The site on Cas2, a CRISPR-associated protein from Bacillus, posed a problem of mixed chemistry. Its helices presented aliphatic and aromatic side chains next to lysines, arginine and glutamates, so a binder had to cover greasy surface while accommodating charges of both signs. The binder here was a helical miniprotein of 67 residues.

Target sequence: MEPNKIYLFTFHCSRKEKWTIDCINERMTKLYNIKKVHNHSFLIKTTEDINILEKYLMACFDRSDTYFLVDISDQKSKFQHIEDGNISGWIENI

Starting binder sequence: SEEQEFQRLSMRIQVMLEEGAGMSKKEARRELRKILRNVNSSKLLKRFEEVFEELYEEVQRRRRRRN

The two are predicted to dock like this:
């Protein structure tokens, strides 16, 4: 896979929220080409396969947590007040 | 770009180390070489040789803390 894909990743913690958020923030820092929507939601730009990306992120979660990961590369999007700004240009620059 | 490739391969290596519970360092290096077998950049190969041991030890530390 040479072209970038954009993934939406969102999750919910029922226990140990701080640990899980810290783990996810650390992994997002290593990915670096990400935009934070809020504490439980990220956009990720990568050439990597969704299955590998899921395995990379799921290490932060236990059985009581939930997450959702979807490829939105070909999808139109609308948004407001995203904490990490300049997102329109970032989305279009693949 | 070489930076994109480094990030992608780093992700795969970390996944391999985490899924490979109980692998010795020697076994993990063998799996590393499989992931890197099609990499032509000597610069990337050198980067991974330099960071591999630290990645391996980080994964082992994390595994011990999680119980």
């Amino acid at each position: 896979m040479e072209p970038n894909k954009i993934y939406l990743f969102t999750f919910h913690c029922s226990r140990k929220e701080k640990w899980t958020i810290d783990c996810i923030n650390e992994r997002m820092t290593k990915l670096y080409n990400i935009k934070k929507v809020h504490n439980h939601s990220f956009l990720i730009k990568t050439t990597e396969d969704i299955n590998i990306l899921e395995k990379y992120l799921m290490a932060c979660f236990d059985r009581s947590d939930t997450y959702f990961l979807v490829d939105i590369s070909d999808q139109k999007s609308k948004f407001q007040h995203i904490e990490d700004g300049n997102i329109s240009g970032w989305i279009e620059n693949i | 770009s070489e930076e994109q490739e480094f990030q992608r391969l780093s992700m795969r290596i970390q996944v391999m180390l985490e899924e490979g519970a109980g692998m010795s360092k020697k076994e993990a290096r063998r799996e590393l070489r499989k992931i890197l077998r099609n990499v032509n950049s000597s610069k990337l190969l050198k980067r991974f040789e330099e960071v591999f041991e630290e990645l391996y030890e980080e994964v082992q530390r994390r595994r011990r803390r999680r119980n």

All structures and binding changes described here were computed, and none was observed in an experiment.

At the start, the binder's first helix made most of the contacts. Its Met11 lay against target Leu31, Glu48, Ile52, Leu53 and Tyr56, its Val15 rested on Lys55 and Tyr56, and its Arg8 and Arg12 paired with Glu48. The third helix reached target Trp19 and Glu26. Each variant was compared with the parent sequence, meaning the best design up to that point.

## R62A

Binder Arg62, in the third helix, formed a salt bridge with target Glu26 but also sat near the positive Arg27 and Lys30. The R62A variant was predicted to bind about as tightly as the parent sequence. Ala62 made no lasting contact, while binder Arg8 picked up target Thr47. Losing an attraction and the neighboring repulsions together may have left the balance unchanged.

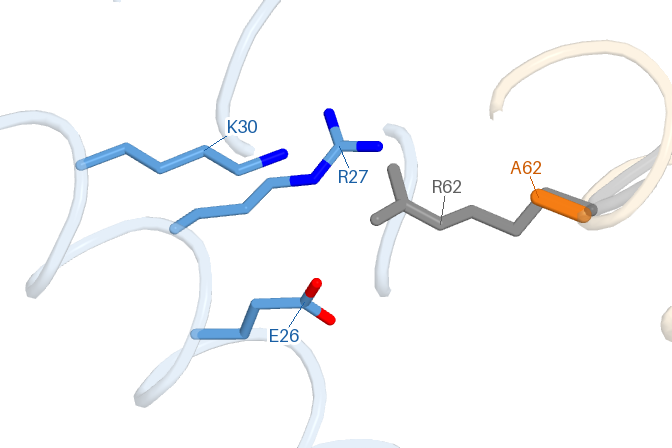
R62A near target Glu26, Arg27 and Lys30, with the old side chain in gray, the new one in orange and target residues in blue. Dashes in these pictures mark polar contacts in a single prediction; the description keeps to bonds found in a majority of the models.

## E18Q

Glu18, in the binder's first helix, made a salt bridge with target Arg27. In the model, E18Q looked like neither a better nor a worse binder than its parent. Gln18 hydrogen-bonded to Arg27 and to the backbone of target Lys55. These bonds from an amide of the same length plausibly made up for the lost charge.

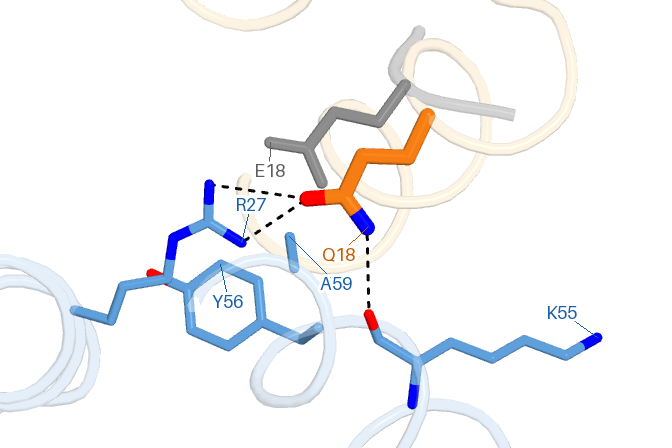
E18Q with target Arg27, Lys55, Tyr56 and Ala59.

## R66T

Arg66, near the binder's C-terminus, leaned against target Trp19. Set against the parent sequence, R66T was indistinguishable in predicted binding. The short threonine kept no steady hold on the target, which suggested that the arginine's contact had been worth little.

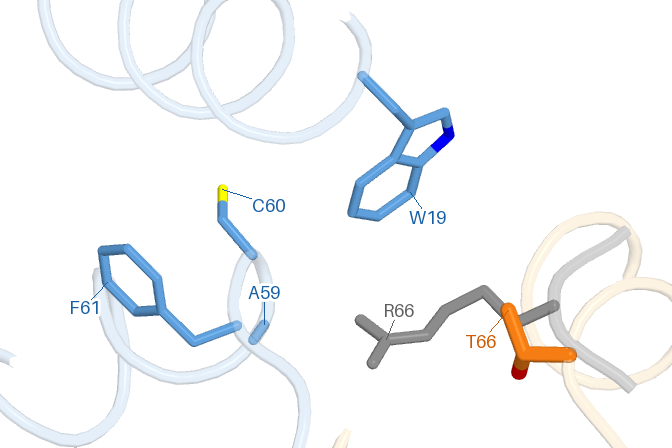
R66T with target Trp19, Ala59, Cys60 and Phe61.

## R66F

R66F put an aromatic ring in place of the same arginine beside target Trp19. The computed result was a wash. Phe66 did pack against the tryptophan, but a contact at the end of a helix, where fraying is common, may contribute little.

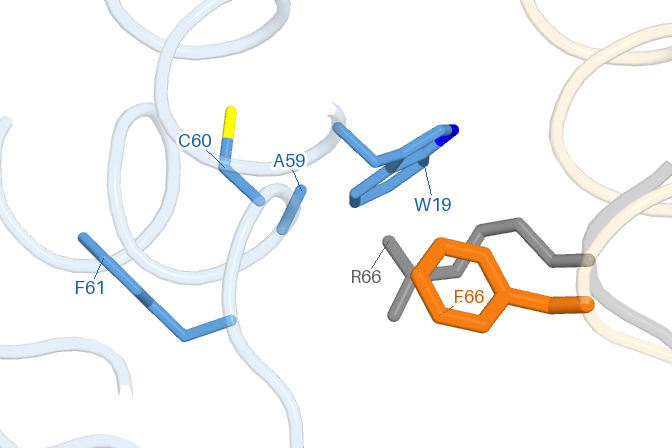
R66F with target Trp19, Ala59, Cys60 and Phe61.

## E58N

Binder Glu58, in the third helix, sat close to another negative side chain, target Glu26. The modelled E58N complex held together about as tightly as the parent's. Asn58 only grazed Glu26, and binder Glu19 stopped packing against target Lys55. The repulsion may have been mild, as it often is between charges that water can reach.

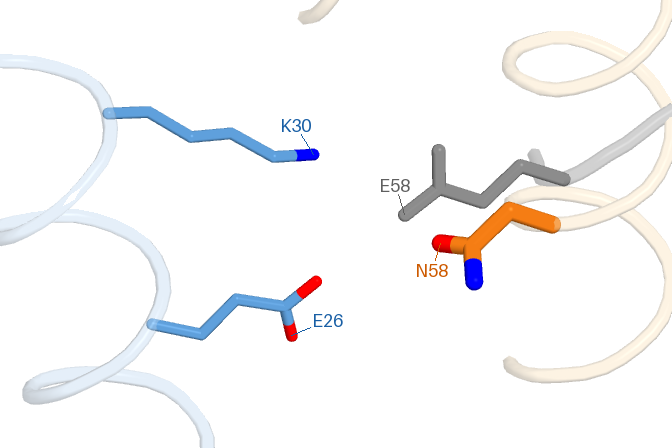
E58N with target Glu26 and Lys30.

## E19Y

Binder Glu19 lay along target Lys55 and formed a salt bridge with it. E19Y looked no better and no worse as a predicted binder. Tyr19 kept the packing and hydrogen-bonded to the lysine's backbone, apparently an even exchange for the ion pair.

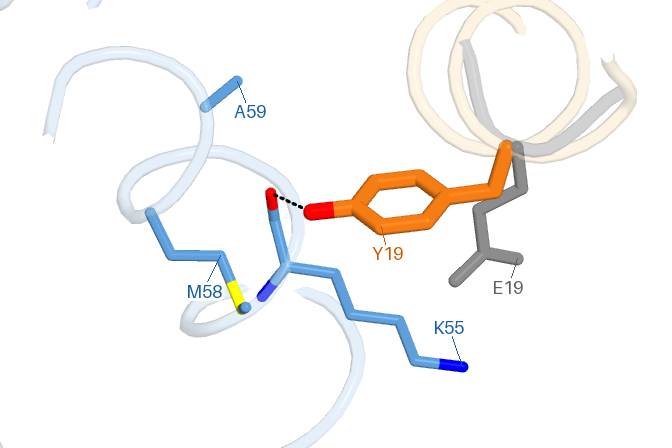
E19Y with target Lys55, Met58 and Ala59.

## Q4T

Gln4, near the binder's N-terminus, hydrogen-bonded to target Asn4 in a loop. When Q4T was compared with the parent sequence, their computed binding could not be told apart. Thr4 had no persistent contact, so this peripheral bond seemed dispensable.

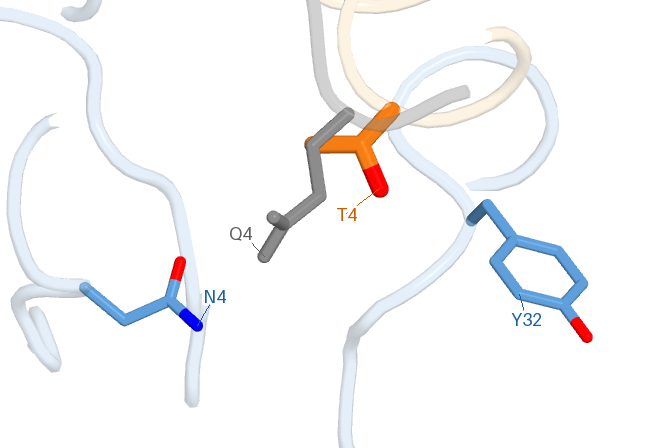
Q4T with target Asn4 and Tyr32.

## R66W

R66W gave the largest aromatic side chain to the binder position where arginine met target Trp19. By prediction, this was neither a step forward nor a step back. Trp66 settled against target Asp62 instead, and binder Glu19 lost its packing on Lys55. Small, aromatic and charged residues all appeared acceptable here.

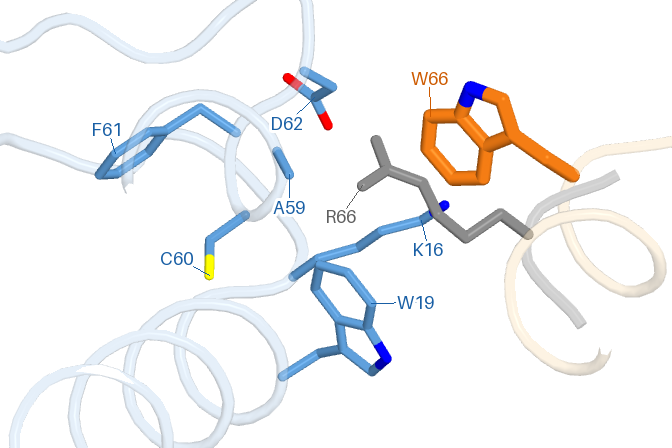
R66W with target Lys16, Trp19, Ala59, Cys60, Phe61 and Asp62.

## Q4E

Q4E turned the binder amide that bonded to target Asn4 into a carboxylate. The complex was expected to be about as tight as that of the parent sequence. Glu4 merely brushed target Asn33. As with threonine, giving up the original hydrogen bond seemed to cost little, and the starting sequence remained the parent.

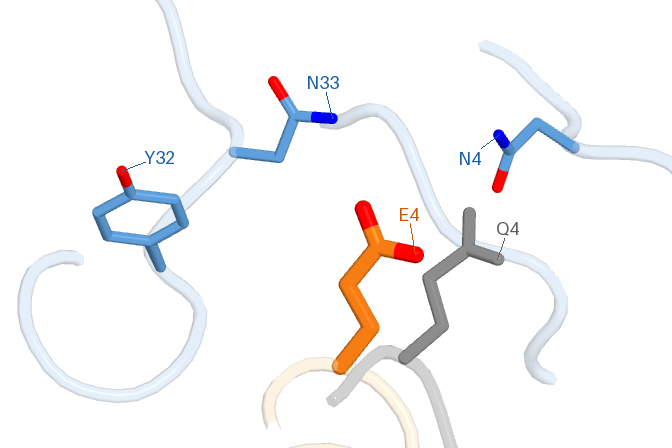
Q4E with target Asn4, Tyr32 and Asn33.

## Q7E

Binder Gln7, in the first helix, rested against target Tyr32. The Q7E variant looked like a better binder than the parent sequence in the prediction, and it was carried forward.

Glu7 packed against target Leu31 and Tyr32 and hydrogen-bonded to the Tyr32 backbone and to Thr46. Binder Met11 meanwhile lost contact with Ile52 and Leu53. A carboxylate is a strong acceptor for backbone NH and hydroxyl groups, so the gain probably came from anchoring the helix to these polar sites. The same replacement had been neutral at position 4, where it found no such partners.

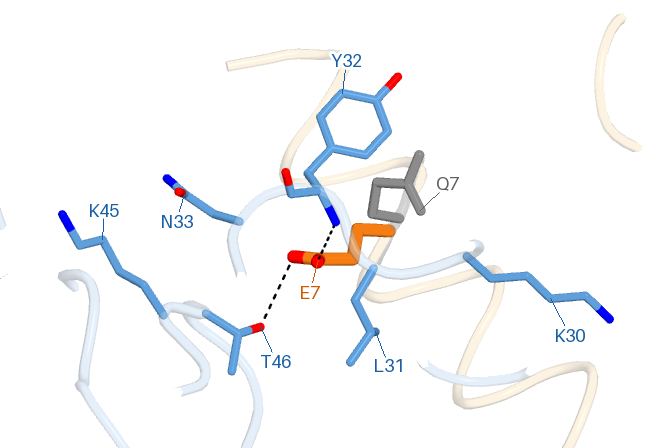
Q7E with target Lys30, Leu31, Tyr32, Asn33, Lys45 and Thr46.

## E18D

E18D shortened binder Glu18, the salt-bridge partner of target Arg27, by one methylene. Set against the parent sequence, its predicted binding was far superior, and it became the new parent.

Asp18 kept the salt bridge and also packed against target Ala59. Elsewhere, binder Gln14 came to rest on Arg27 and binder Arg62 on Trp19 and Cys23, while Gln4 lost its bond to Asn4. The shorter side chain may have let both helices seat more closely. That would also explain why glutamine, which is as long as glutamate, had made no difference.

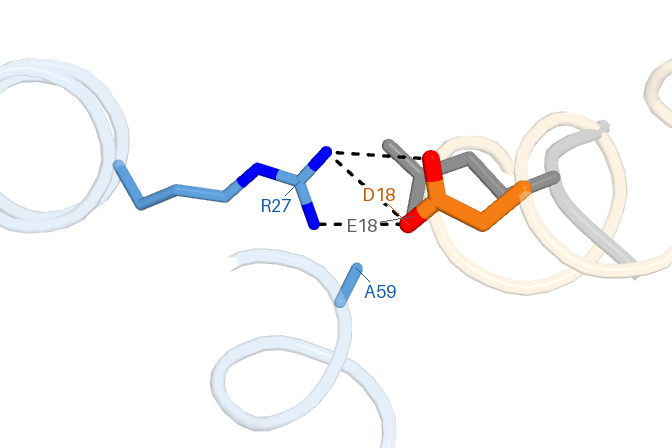
E18D with target Arg27 and Ala59.

## R65A

Arg65, in the binder's third helix, made only glancing contact with target Lys16 and Trp19. In the calculation, R65A came out even with its parent and was not kept. Ala65 still skimmed Trp19, and binder Arg66 lost a contact it had with target Asp62 in the parent. There was probably little binding here to lose.

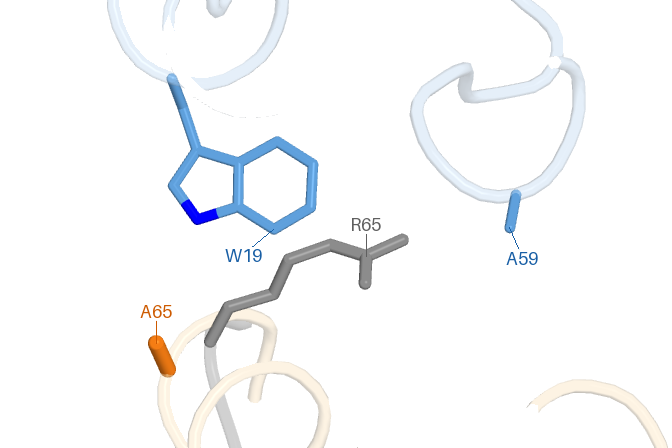
R65A with target Trp19 and Ala59.

## S10L

Binder Ser10, in the first helix, had no stable contact with the target. The S10L variant was predicted to bind more tightly than the parent sequence, and the replacement was retained.

Leu10 reached target Lys30 and packed against it. Binder Met11 regained Leu53 and Gln4 met Thr47, while Arg66 left Asp62. Lysine has a long hydrocarbon stem beneath its charge, and covering that stem likely added hydrophobic contact. Leucine also favors a helix more than serine does, which may have helped.

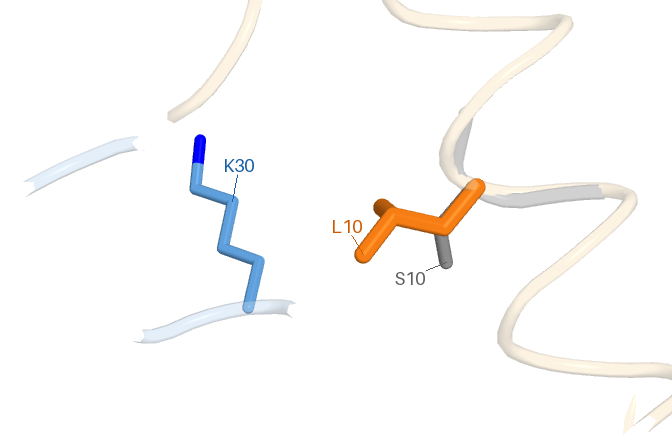
S10L with target Lys30.

## R62I

In the current parent, binder Arg62 lay against target Trp19 and Cys23. R62I looked like the better binder of the two in the model and became the parent sequence.

Ile62 packed against the same residues. Binder Glu58 gained a salt bridge to target Arg27, and Arg65 packed on Trp19. Isoleucine presumably suited this nonpolar patch, and removing the positive charge may have freed Glu58 to pair with the target. Alanine had removed that charge without benefit, but it offered little packing surface and was tried before Asp18 was in place.

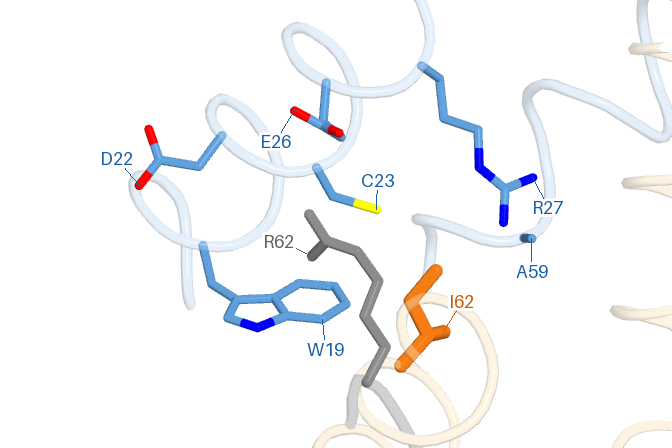
R62I with target Trp19, Asp22, Cys23, Glu26, Arg27 and Ala59.

## R66N

Binder Arg66 by now only skimmed target Ala59 and Phe61. Compared with the parent sequence, R66N showed no clear difference in computed binding and was left behind. Asn66 had no regular contact, although binder Arg65 gained a hydrogen bond to the backbone of target Cys60 and a salt bridge with Asp62. Even those additions did not register, consistent with a loosely held helix end.

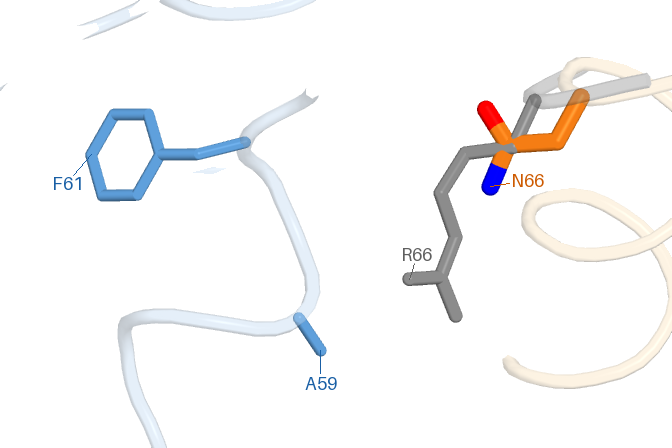
R66N with target Ala59 and Phe61.

## D18E

Binder Asp18 paired with target Arg27 and packed against Ala59, and D18E restored the original, longer glutamate. The prediction was a large step backward, so aspartate stayed.

Glu18 kept both contacts, while binder Ile62 lost its packing on target Cys23. The contacts at position 18 therefore did not explain the size of the drop. A plausible inference was that the extra methylene held the binder slightly off the target. The strong preference for aspartate had now appeared in both directions and in different parents.

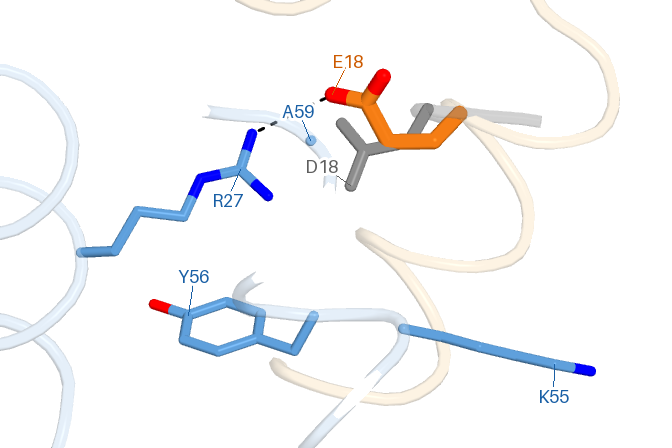
D18E with target Arg27, Lys55, Tyr56 and Ala59.

## What the target favored

The best design overall was Q7E+S10L+E18D+R62I. It was predicted to bind far better than the starting sequence, and its interface was modelled with confidence.

Final binder sequence: SEEQEFERLLMRIQVMLDEGAGMSKKEARRELRKILRNVNSSKLLKRFEEVFEELYEEVQRIRRRRN

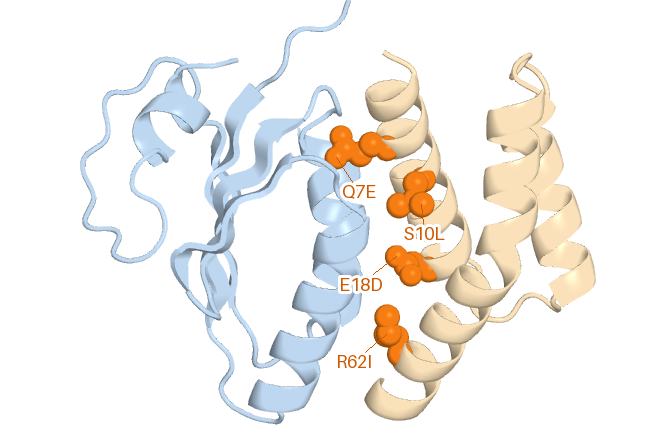
The final complex, with the target in pale blue, the binder in pale orange and the side chains that differ from the start as orange spheres.

The predictions favored a first helix that combined nonpolar packing with well-placed acids. The strongest preference was for a short carboxylate at binder position 18, facing target Arg27 and Ala59. Position 7 favored glutamate, accepting hydrogen bonds from Thr46 and the Tyr32 backbone. Hydrophobic side chains were favored at position 10, over Lys30, and at position 62 in the third helix, against Trp19 and Cys23.

Binder Met11, Gln14 and Val15 covered the surface around target Tyr56, with Arg8 and Arg12 engaging Glu48. These residues were central to the modelled interface but were never replaced, so their ideal side chains remained unknown.

The main thing the predictions argued against was a longer side chain at position 18, even one that preserved the salt bridge. They also gave no reason to add aromatic bulk at positions 19 or 66, or to expect gains from the replacements tried at 4, 58 and 65.